Researcher: The target is the archaeal DNA-directed RNA polymerase subunit Rpo4: MIGKEILEEKIIPQAEVREILEEILKNEEEPVYEQKVTLDFLRKFVKISREDAEKAIKELLNLSEKIKPKIAVKLVDLLPSDEDEVRAVFAKERFTLTNDEVGEILKVLDKYRPK

The starting nanobody, numbered sequentially like the target, is: QVQLVESGGGLVQAGDSLRLSCAASGRTDSIDLMAWFRQAPGKEREFVAAIFTLGSRTYYADSVRGRFTISKDNAKNTVNLRMNSLKSEDTAIYYCAAINLSGIYFSGHLGGNIYWGQGTQVTVSS

A model of the two together, with the target as the first chain:
Amino acid sequence: MIGKEILEEKIIPQAEVREILEEILKNEEEPVYEQKVTLDFLRKFVKISREDAEKAIKELLNLSEKIKPKIAVKLVDLLPSDEDEVRAVFAKERFTLTNDEVGEILKVLDKYRPK
Amino acid sequence: QVQLVESGGGLVQAGDSLRLSCAASGRTDSIDLMAWFRQAPGKEREFVAAIFTLGSRTYYADSVRGRFTISKDNAKNTVNLRMNSLKSEDTAIYYCAAINLSGIYFSGHLGGNIYWGQGTQVTVSS
């Protein structure tokens, strides 16, 4: 599509959305209300840095073919803290994670989990 | 789309308890979090509490931690906020929110991750 109306779907972590909103709102005199509320929410709930989120996503993608980009981003956005929460992220998938696979995912997430 | 309807607001005295409910309908299968926000007169809308739709993880604003409890009923697609030990500073319009954390971003269009209800008034008299 010509010009600025090109629509593109891109899978990005909420830590990146937060940074984009921070830049938008820094330069706007009349921010869209929804953007302002969204940023306030993201600052409270998304503590991982964009850099750490990107590293975690890359490590997750390298763990298993079962972990597609959308799932990897969701794992980093949600930061599940136990086996049940990890398995819940995969609830709609056609496969079941083994206990070892869940453990590997948790190990990566714990490495990047904000303290 | 997701439609949210809050209920349970009203006038109470300081120290009383109140229970808010939020019923979600429509395309709820993409919602990761349900949350409550509130807006006092002349102030910006602020976060109160949130609960994951999968699992049981919860989050609270410091101002309500220990007094408010968020819970869910997945069979009814509802989220509840039990508010104990209410104070006059809790007076506000309380908004339910449904949040999609999928991280999808259309070029030129950021946002649309949060669906809002119309709000329910809570008034705490001293």

Modeller: Every structure here, and every gain, loss or lack of change, is computed rather than measured.

Researcher: What does mutating the binder's glycine 103 to aspartate, in CDR3, do?

Modeller: It is predicted to be tolerated, with no real gain, so the starting design stays. Gly103 shares a backbone hydrogen bond with target Ile12, while aspartate only grazes target Gln14 and Lys70. A new contact between binder Phe106 and target Ile24 may offset the loss.

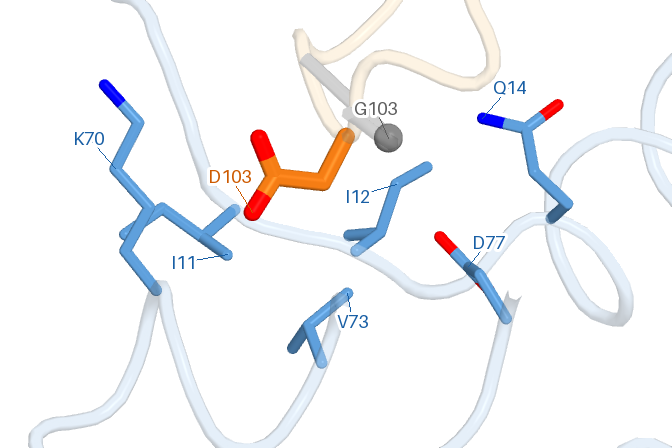
Glycine 103 to aspartate near target Ile12, Gln14 and Lys70, with the old side chain gray, the new one orange and target residues blue. In every panel, a dashed line is a polar contact in that particular model; the text counts only contacts that most of the models share.

Researcher: What about tyrosine 59 to asparagine in CDR2, with leucine 101 to aspartate, glycine 103 to histidine and serine 107 to threonine in CDR3?

Modeller: The set ranks about level and is not kept. Asn59 loosens from target Phe45, and Asp101 loses target Gln14. His103 preserves the backbone bond and adds target Lys70 and Val73, so gains and losses may cancel.

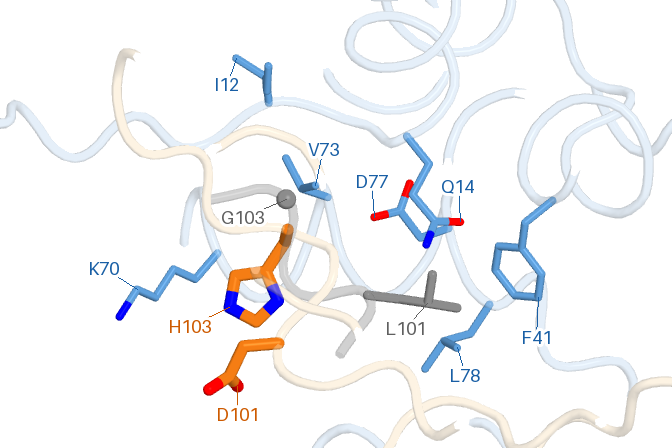
Glycine 103 to histidine and leucine 101 to aspartate, with target Ile12, Gln14, Lys70 and Val73.

Researcher: And aspartate 32 to serine, in CDR1?

Modeller: That ranks higher and becomes the best design so far. Serine gives up a salt bridge to target Lys74, but binder Leu33 reaches target Phe45 and binder Trp116 hydrogen-bonds to target Glu34. Other contacts are lost too, so the cause is uncertain, though the salt bridge appears dispensable.

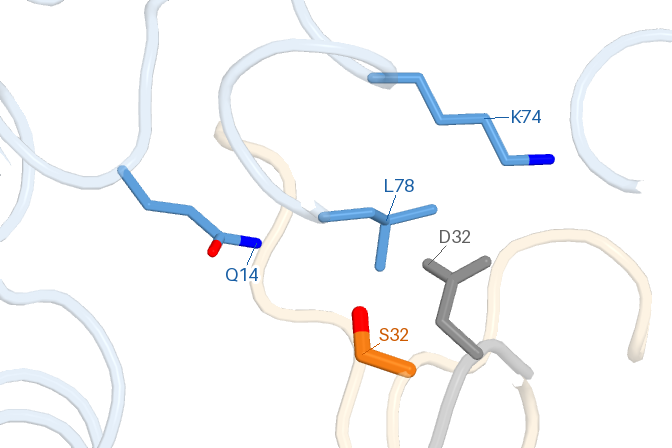
Aspartate 32 to serine, with target Gln14, Lys74 and Leu78.

Researcher: Suppose we change serine 32 to asparagine, plus phenylalanine 52 to glutamine and glycine 55 to tyrosine in CDR2.

Modeller: The result is expected to be a stronger binder, and all three carry forward. Where glycine only skimmed target Glu85, Tyr55 lies against target Leu78 and Glu85 and hydrogen-bonds to the latter's backbone. Asn32 stays peripheral, and Gln52 loses the ring's contact with target Phe45. Filling the space at 55 plausibly helps, but this trial cannot separate the mutations.

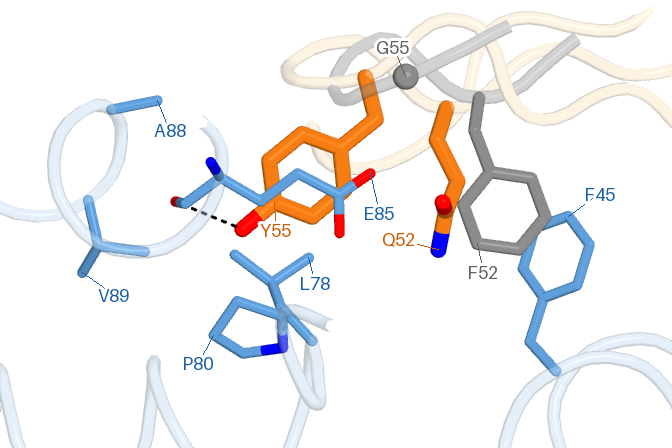
Glycine 55 to tyrosine and phenylalanine 52 to glutamine, with target Phe45, Leu78 and Glu85.

Researcher: How does isoleucine 99 to threonine fare in CDR3?

Modeller: It is predicted to be damaging, so isoleucine stays. Ile99 rests against target Phe41, which the smaller, more polar threonine no longer holds. That aromatic ring probably needs hydrophobic cover.

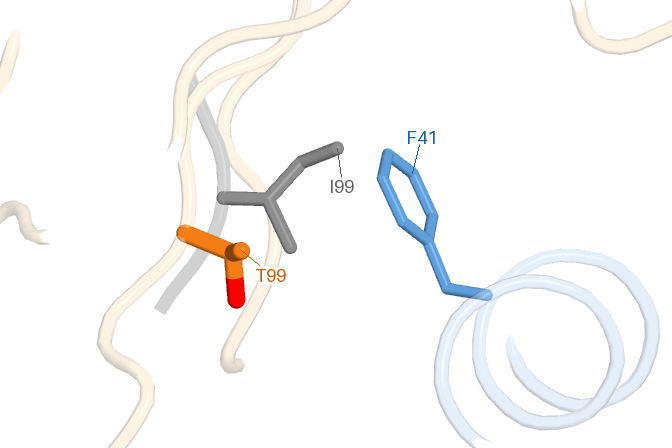
Isoleucine 99 to threonine beside target Phe41.

Researcher: Take tyrosine 55 to arginine, tyrosine 59 to valine and serine 107 to proline together.

Modeller: They score about the same and are set aside. Arg55 forms a salt bridge with target Glu85 and hydrogen-bonds to the backbone of target Leu78 and Leu79. However, it nears the like charge of target Arg113, and binder Arg57 loses its bond to target Leu78. Val59 keeps tyrosine's partners, target Lys44 and Phe45, while Pro107 stays marginal.

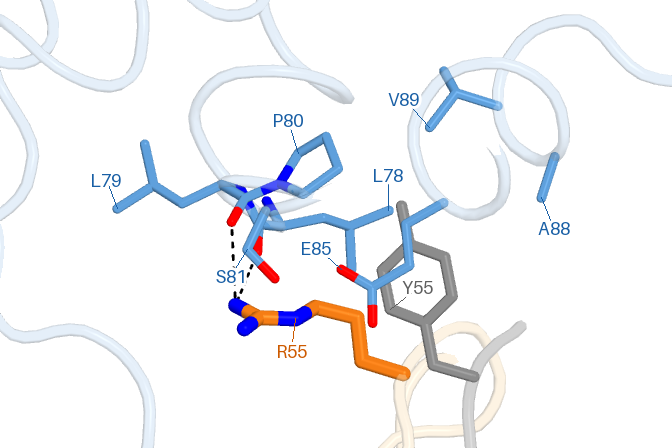
Tyrosine 55 to arginine, with target Leu78, Leu79 and Glu85.

Researcher: What happens with leucine 33 to isoleucine, in CDR1?

Modeller: It is superior by the score and is adopted. Both side chains touch target Phe41 and Phe45, so their partners alone don't explain it. The different branching may seat the neighbours better, since binder Ala50 gains target Phe45 and binder Tyr55 gains target Pro80.

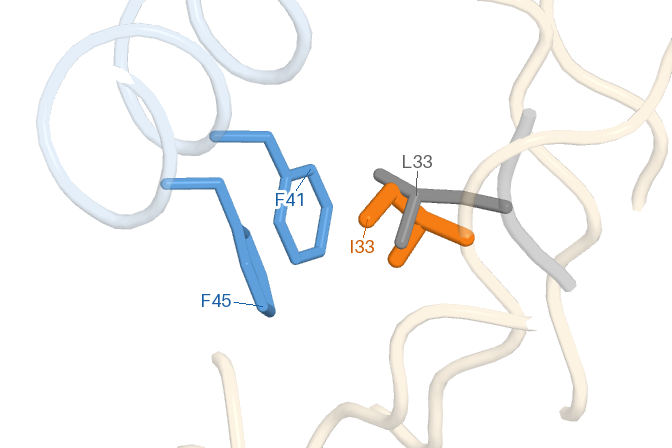
Leucine 33 to isoleucine, with target Phe41 and Phe45.

Researcher: And leucine 101 to tyrosine?

Modeller: That ranks far lower and is dropped. Tyrosine keeps leucine's contacts with target Gln14 and Leu42 and adds Thr38, but binder Ile104 loses target Leu21 and binder Leu110 loses target Gln35. The bulky ring may disturb how CDR3 settles.

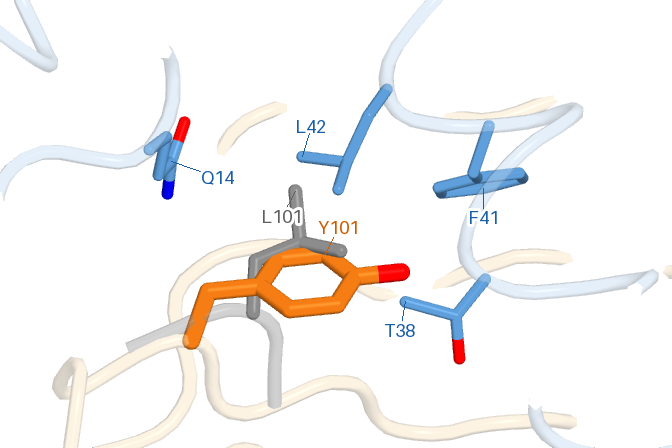
Leucine 101 to tyrosine, with target Gln14, Thr38 and Leu42.

Researcher: What of alanine 35 to glycine in CDR1, tyrosine 55 to phenylalanine, tyrosine 59 to tryptophan and glycine 111 to alanine in CDR3?

Modeller: A weaker binder is expected, so none is kept. Gly35 lacks the methyl group that touched target Phe41, and Trp59 loses target Lys44. Phe55 trades its hydrogen bond for contact with target Val89, and Ala111 makes no lasting contact. Uncovering the target's Phe41 could contribute, but no mutation is isolated.

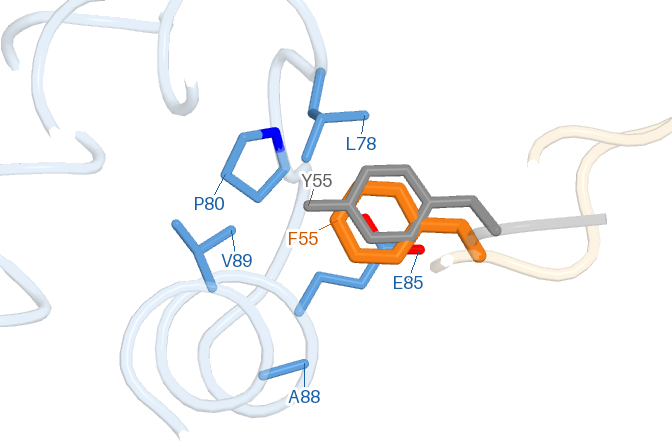
Tyrosine 55 to phenylalanine, with target Leu78, Pro80, Glu85 and Val89.

Researcher: Does serine 107 to arginine matter?

Modeller: It is predicted to be neutral, and serine stays. Neither residue holds the target consistently, so the added charge seems to find no partner.

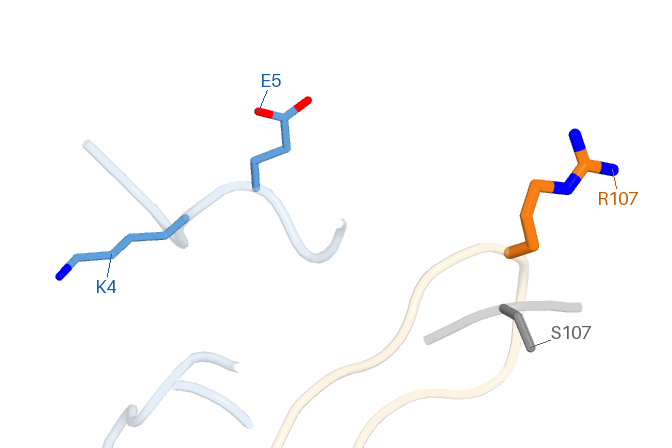
Serine 107 to arginine, with target Lys4 and Glu5.

Researcher: Consider glutamine 52 to glycine, tyrosine 55 to leucine and arginine 57 to serine in CDR2, with isoleucine 114 to proline in CDR3.

Modeller: The combination is inferior by the score and is discarded. Ser57 touches target Phe45 but forfeits arginine's salt bridge to target Glu85 and its bonds to the backbone of target Leu78 and Leu79. Gly52 loosens from target Phe45. Leu55 keeps tyrosine's packing without its hydrogen bond, and Pro114 still meets target Glu34 and Val37.

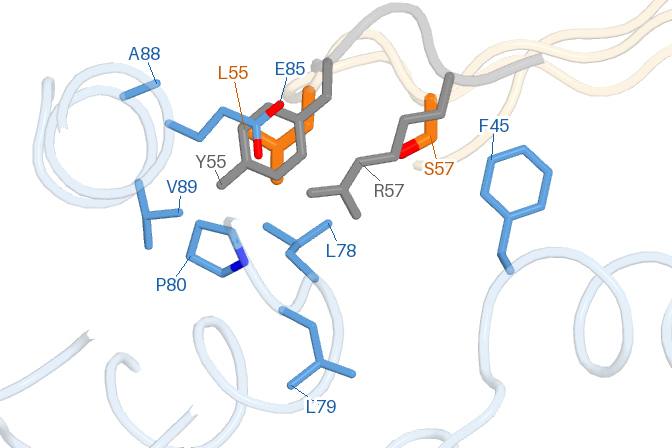
Tyrosine 55 to leucine and arginine 57 to serine, with target Phe45, Leu78, Leu79 and Glu85.

Researcher: And tyrosine 55 to leucine alone?

Modeller: It is predicted to be advantageous, giving a new best design so far. Leucine still covers target Leu78, Pro80 and Glu85. Binder Gln52 and Leu54 now reach target Leu78, and Leu54 also meets target Val89, so closer hydrophobic packing seems to outweigh the lost hydrogen bond. The previous trial's decline therefore probably comes from its other mutations.

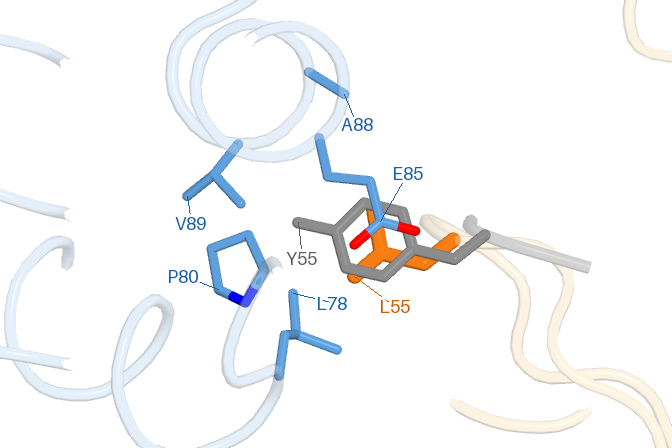
Tyrosine 55 to leucine, with target Leu78, Pro80, Glu85 and Val89.

Researcher: What does isoleucine 99 to aspartate give?

Modeller: A much weaker binder is expected, and isoleucine remains. Aspartate still touches target Phe41 and hydrogen-bonds to target Gln14, but the binder shifts, and its Phe47 and Ala50 leave that ring. Together with the threonine result, this suggests polarity is poorly suited here.

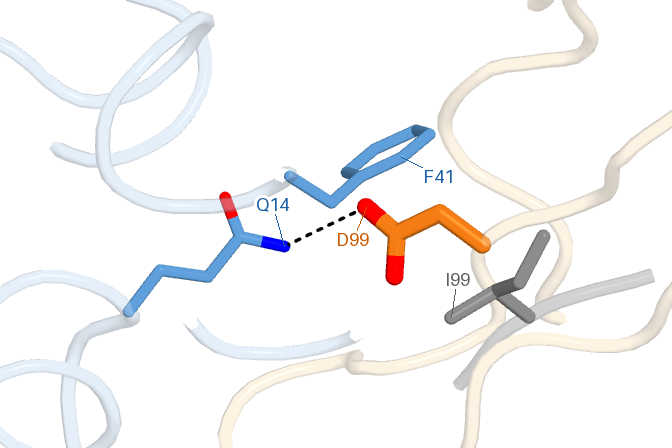
Isoleucine 99 to aspartate, with target Gln14 and Phe41.

Researcher: How about leucine 55 to arginine, with serine 102 to arginine, phenylalanine 106 to tyrosine and asparagine 113 to serine in CDR3?

Modeller: The set is predicted to be severely damaging and is rejected. The binder moves, and Arg55 takes over Arg57's bonds to the target backbone, again near target Arg113. Tyr106 loses target Leu7, Glu8 and Lys10, Ser113 loses a hydrogen bond to target Thr38, and Arg102 only brushes the surface. Arg55 appeared in a neutral set earlier, so the CDR3 losses may matter more.

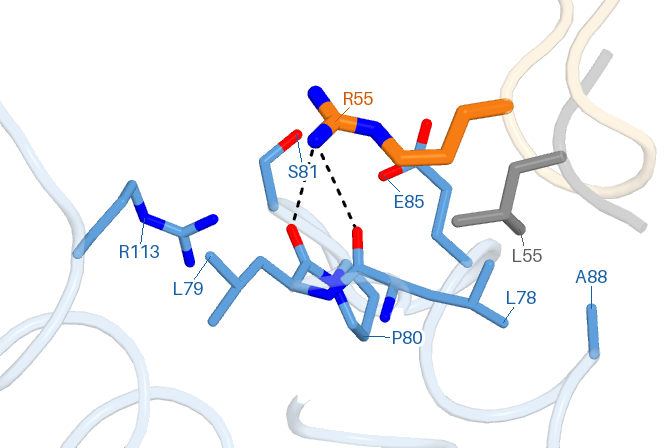
Leucine 55 to arginine, with target Leu78, Leu79, Glu85 and Arg113.

Researcher: What about tyrosine 59 to valine, with tyrosine 105 to leucine, histidine 109 to tyrosine and leucine 110 to isoleucine in CDR3?

Modeller: This ranks higher, and all four are kept. His109 had no stable partner, whereas Tyr109 spreads across target Val17, Ile20, Leu21 and Ile24, its backbone hydrogen-bonding to target Gln35. Leu105 moves from target Ile12 and Ile20 to Lys10, and Ile110 loosens from target Val32. Val59 retains target Lys44 and Phase-adjacent packing on Phe45, minus a hydrogen bond. An aromatic ring covering that hydrophobic helix face is a plausible cause, though not isolated.

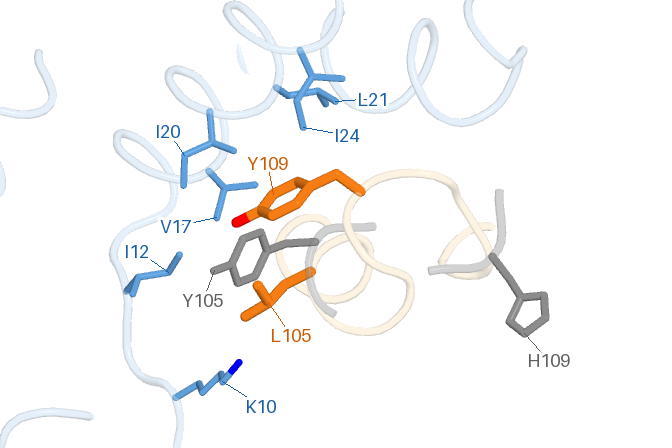
Histidine 109 to tyrosine and tyrosine 105 to leucine, with the old binder overlaid on the new pose near target Lys10, Val17, Ile20, Leu21 and Ile24.

Researcher: And serine 102 to valine?

Modeller: It is inferior by the score, so serine stays. Both only graze the target around Gln14, but the binder shifts and its Ile104 loses target Leu21, Gln35 and Thr38. The effect may work through loop shape.

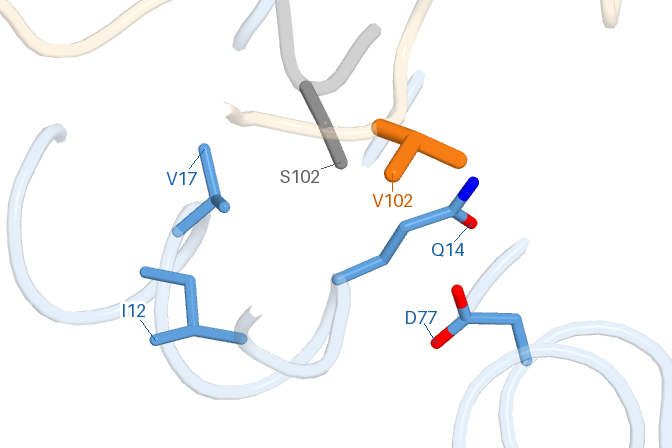
Serine 102 to valine, with target Ile12, Gln14 and Val17.

Researcher: How does isoleucine 110 to serine compare?

Modeller: It is predicted to be tolerated without benefit and is not adopted. Both residues only skim target Val32 and Gln35, so hydrophobic bulk seems unnecessary here in this design.

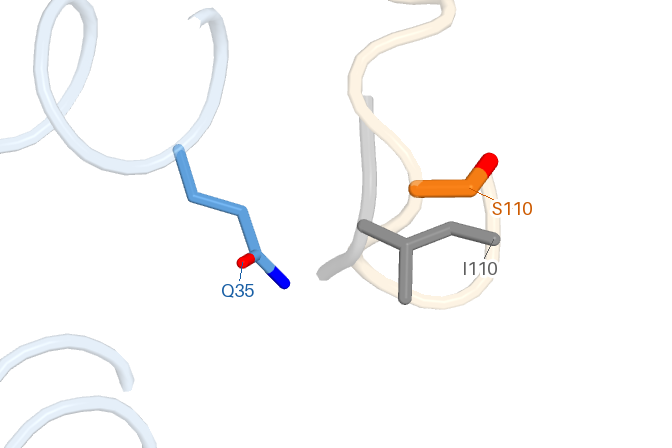
Isoleucine 110 to serine beside target Gln35.

Researcher: And leucine 101 to valine?

Modeller: That ranks lower, and leucine stays. The shorter valine keeps target Gln14 and Leu42 but swaps Phe41 for Thr38. The binder shifts, and its Ile104 again loses its partners. With tyrosine also worse, leucine's size seems to suit this arrangement, although aspartate was tolerated within a set on the starting design.

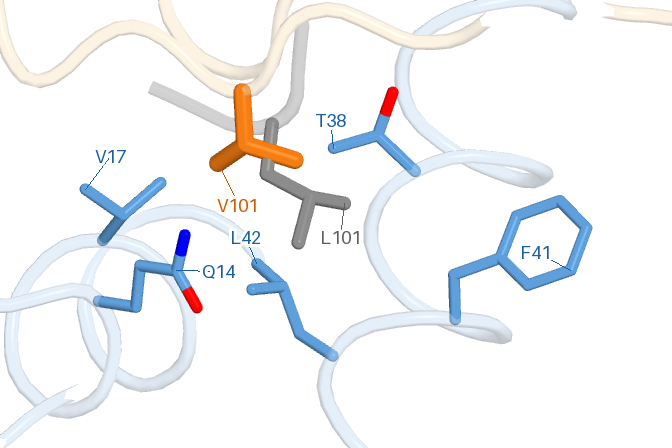
Leucine 101 to valine, with target Gln14, Thr38, Phe41 and Leu42.

Researcher: Which design is best overall?

Modeller: The one carrying Asn32, Ile33, Gln52, Leu55, Val59, Leu105, Tyr109 and Ile110. It ranks far higher than the start, and its interface is confidently predicted.

Its sequence is: QVQLVESGGGLVQAGDSLRLSCAASGRTDSINIMAWFRQAPGKEREFVAAIQTLLSRTVYADSVRGRFTISKDNAKNTVNLRMNSLKSEDTAIYYCAAINLSGILFSGYIGGNIYWGQGTQVTVSS

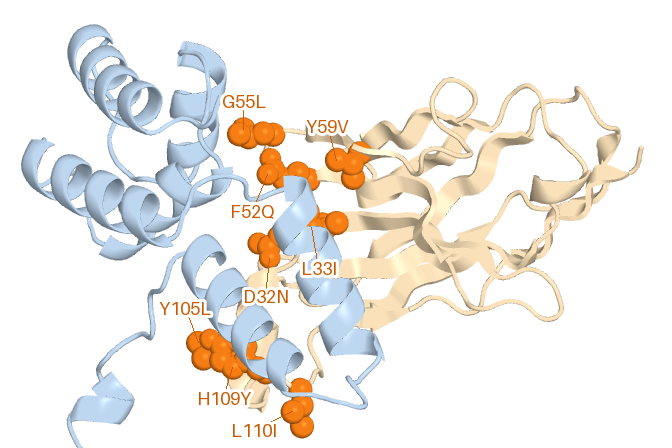
The final complex, with the target pale blue, the binder pale orange and side chains differing from the start as orange spheres.

Researcher: What does this target want from a binder?

Modeller: The predictions favor hydrophobic cover for target Phe41 and Phe45, supplied by binder Ile33, Ala35, Phe37, Phe47, Ala50, Val59, Ile99 and Leu101. They favor leucine at binder 55 against target Leu78 and Pro80, with binder Arg57 supplying backbone hydrogen bonds and a salt bridge to target Glu85. The best design also lays Tyr109 and Ile104 against the target's helical surface around Leu21, though neither is tested alone.

They disfavor polar or charged residues at binder 99, tyrosine or valine at 101, and valine at 102. Binder positions 107 and 110 look permissive, and the salt bridge from position 32 appears unnecessary.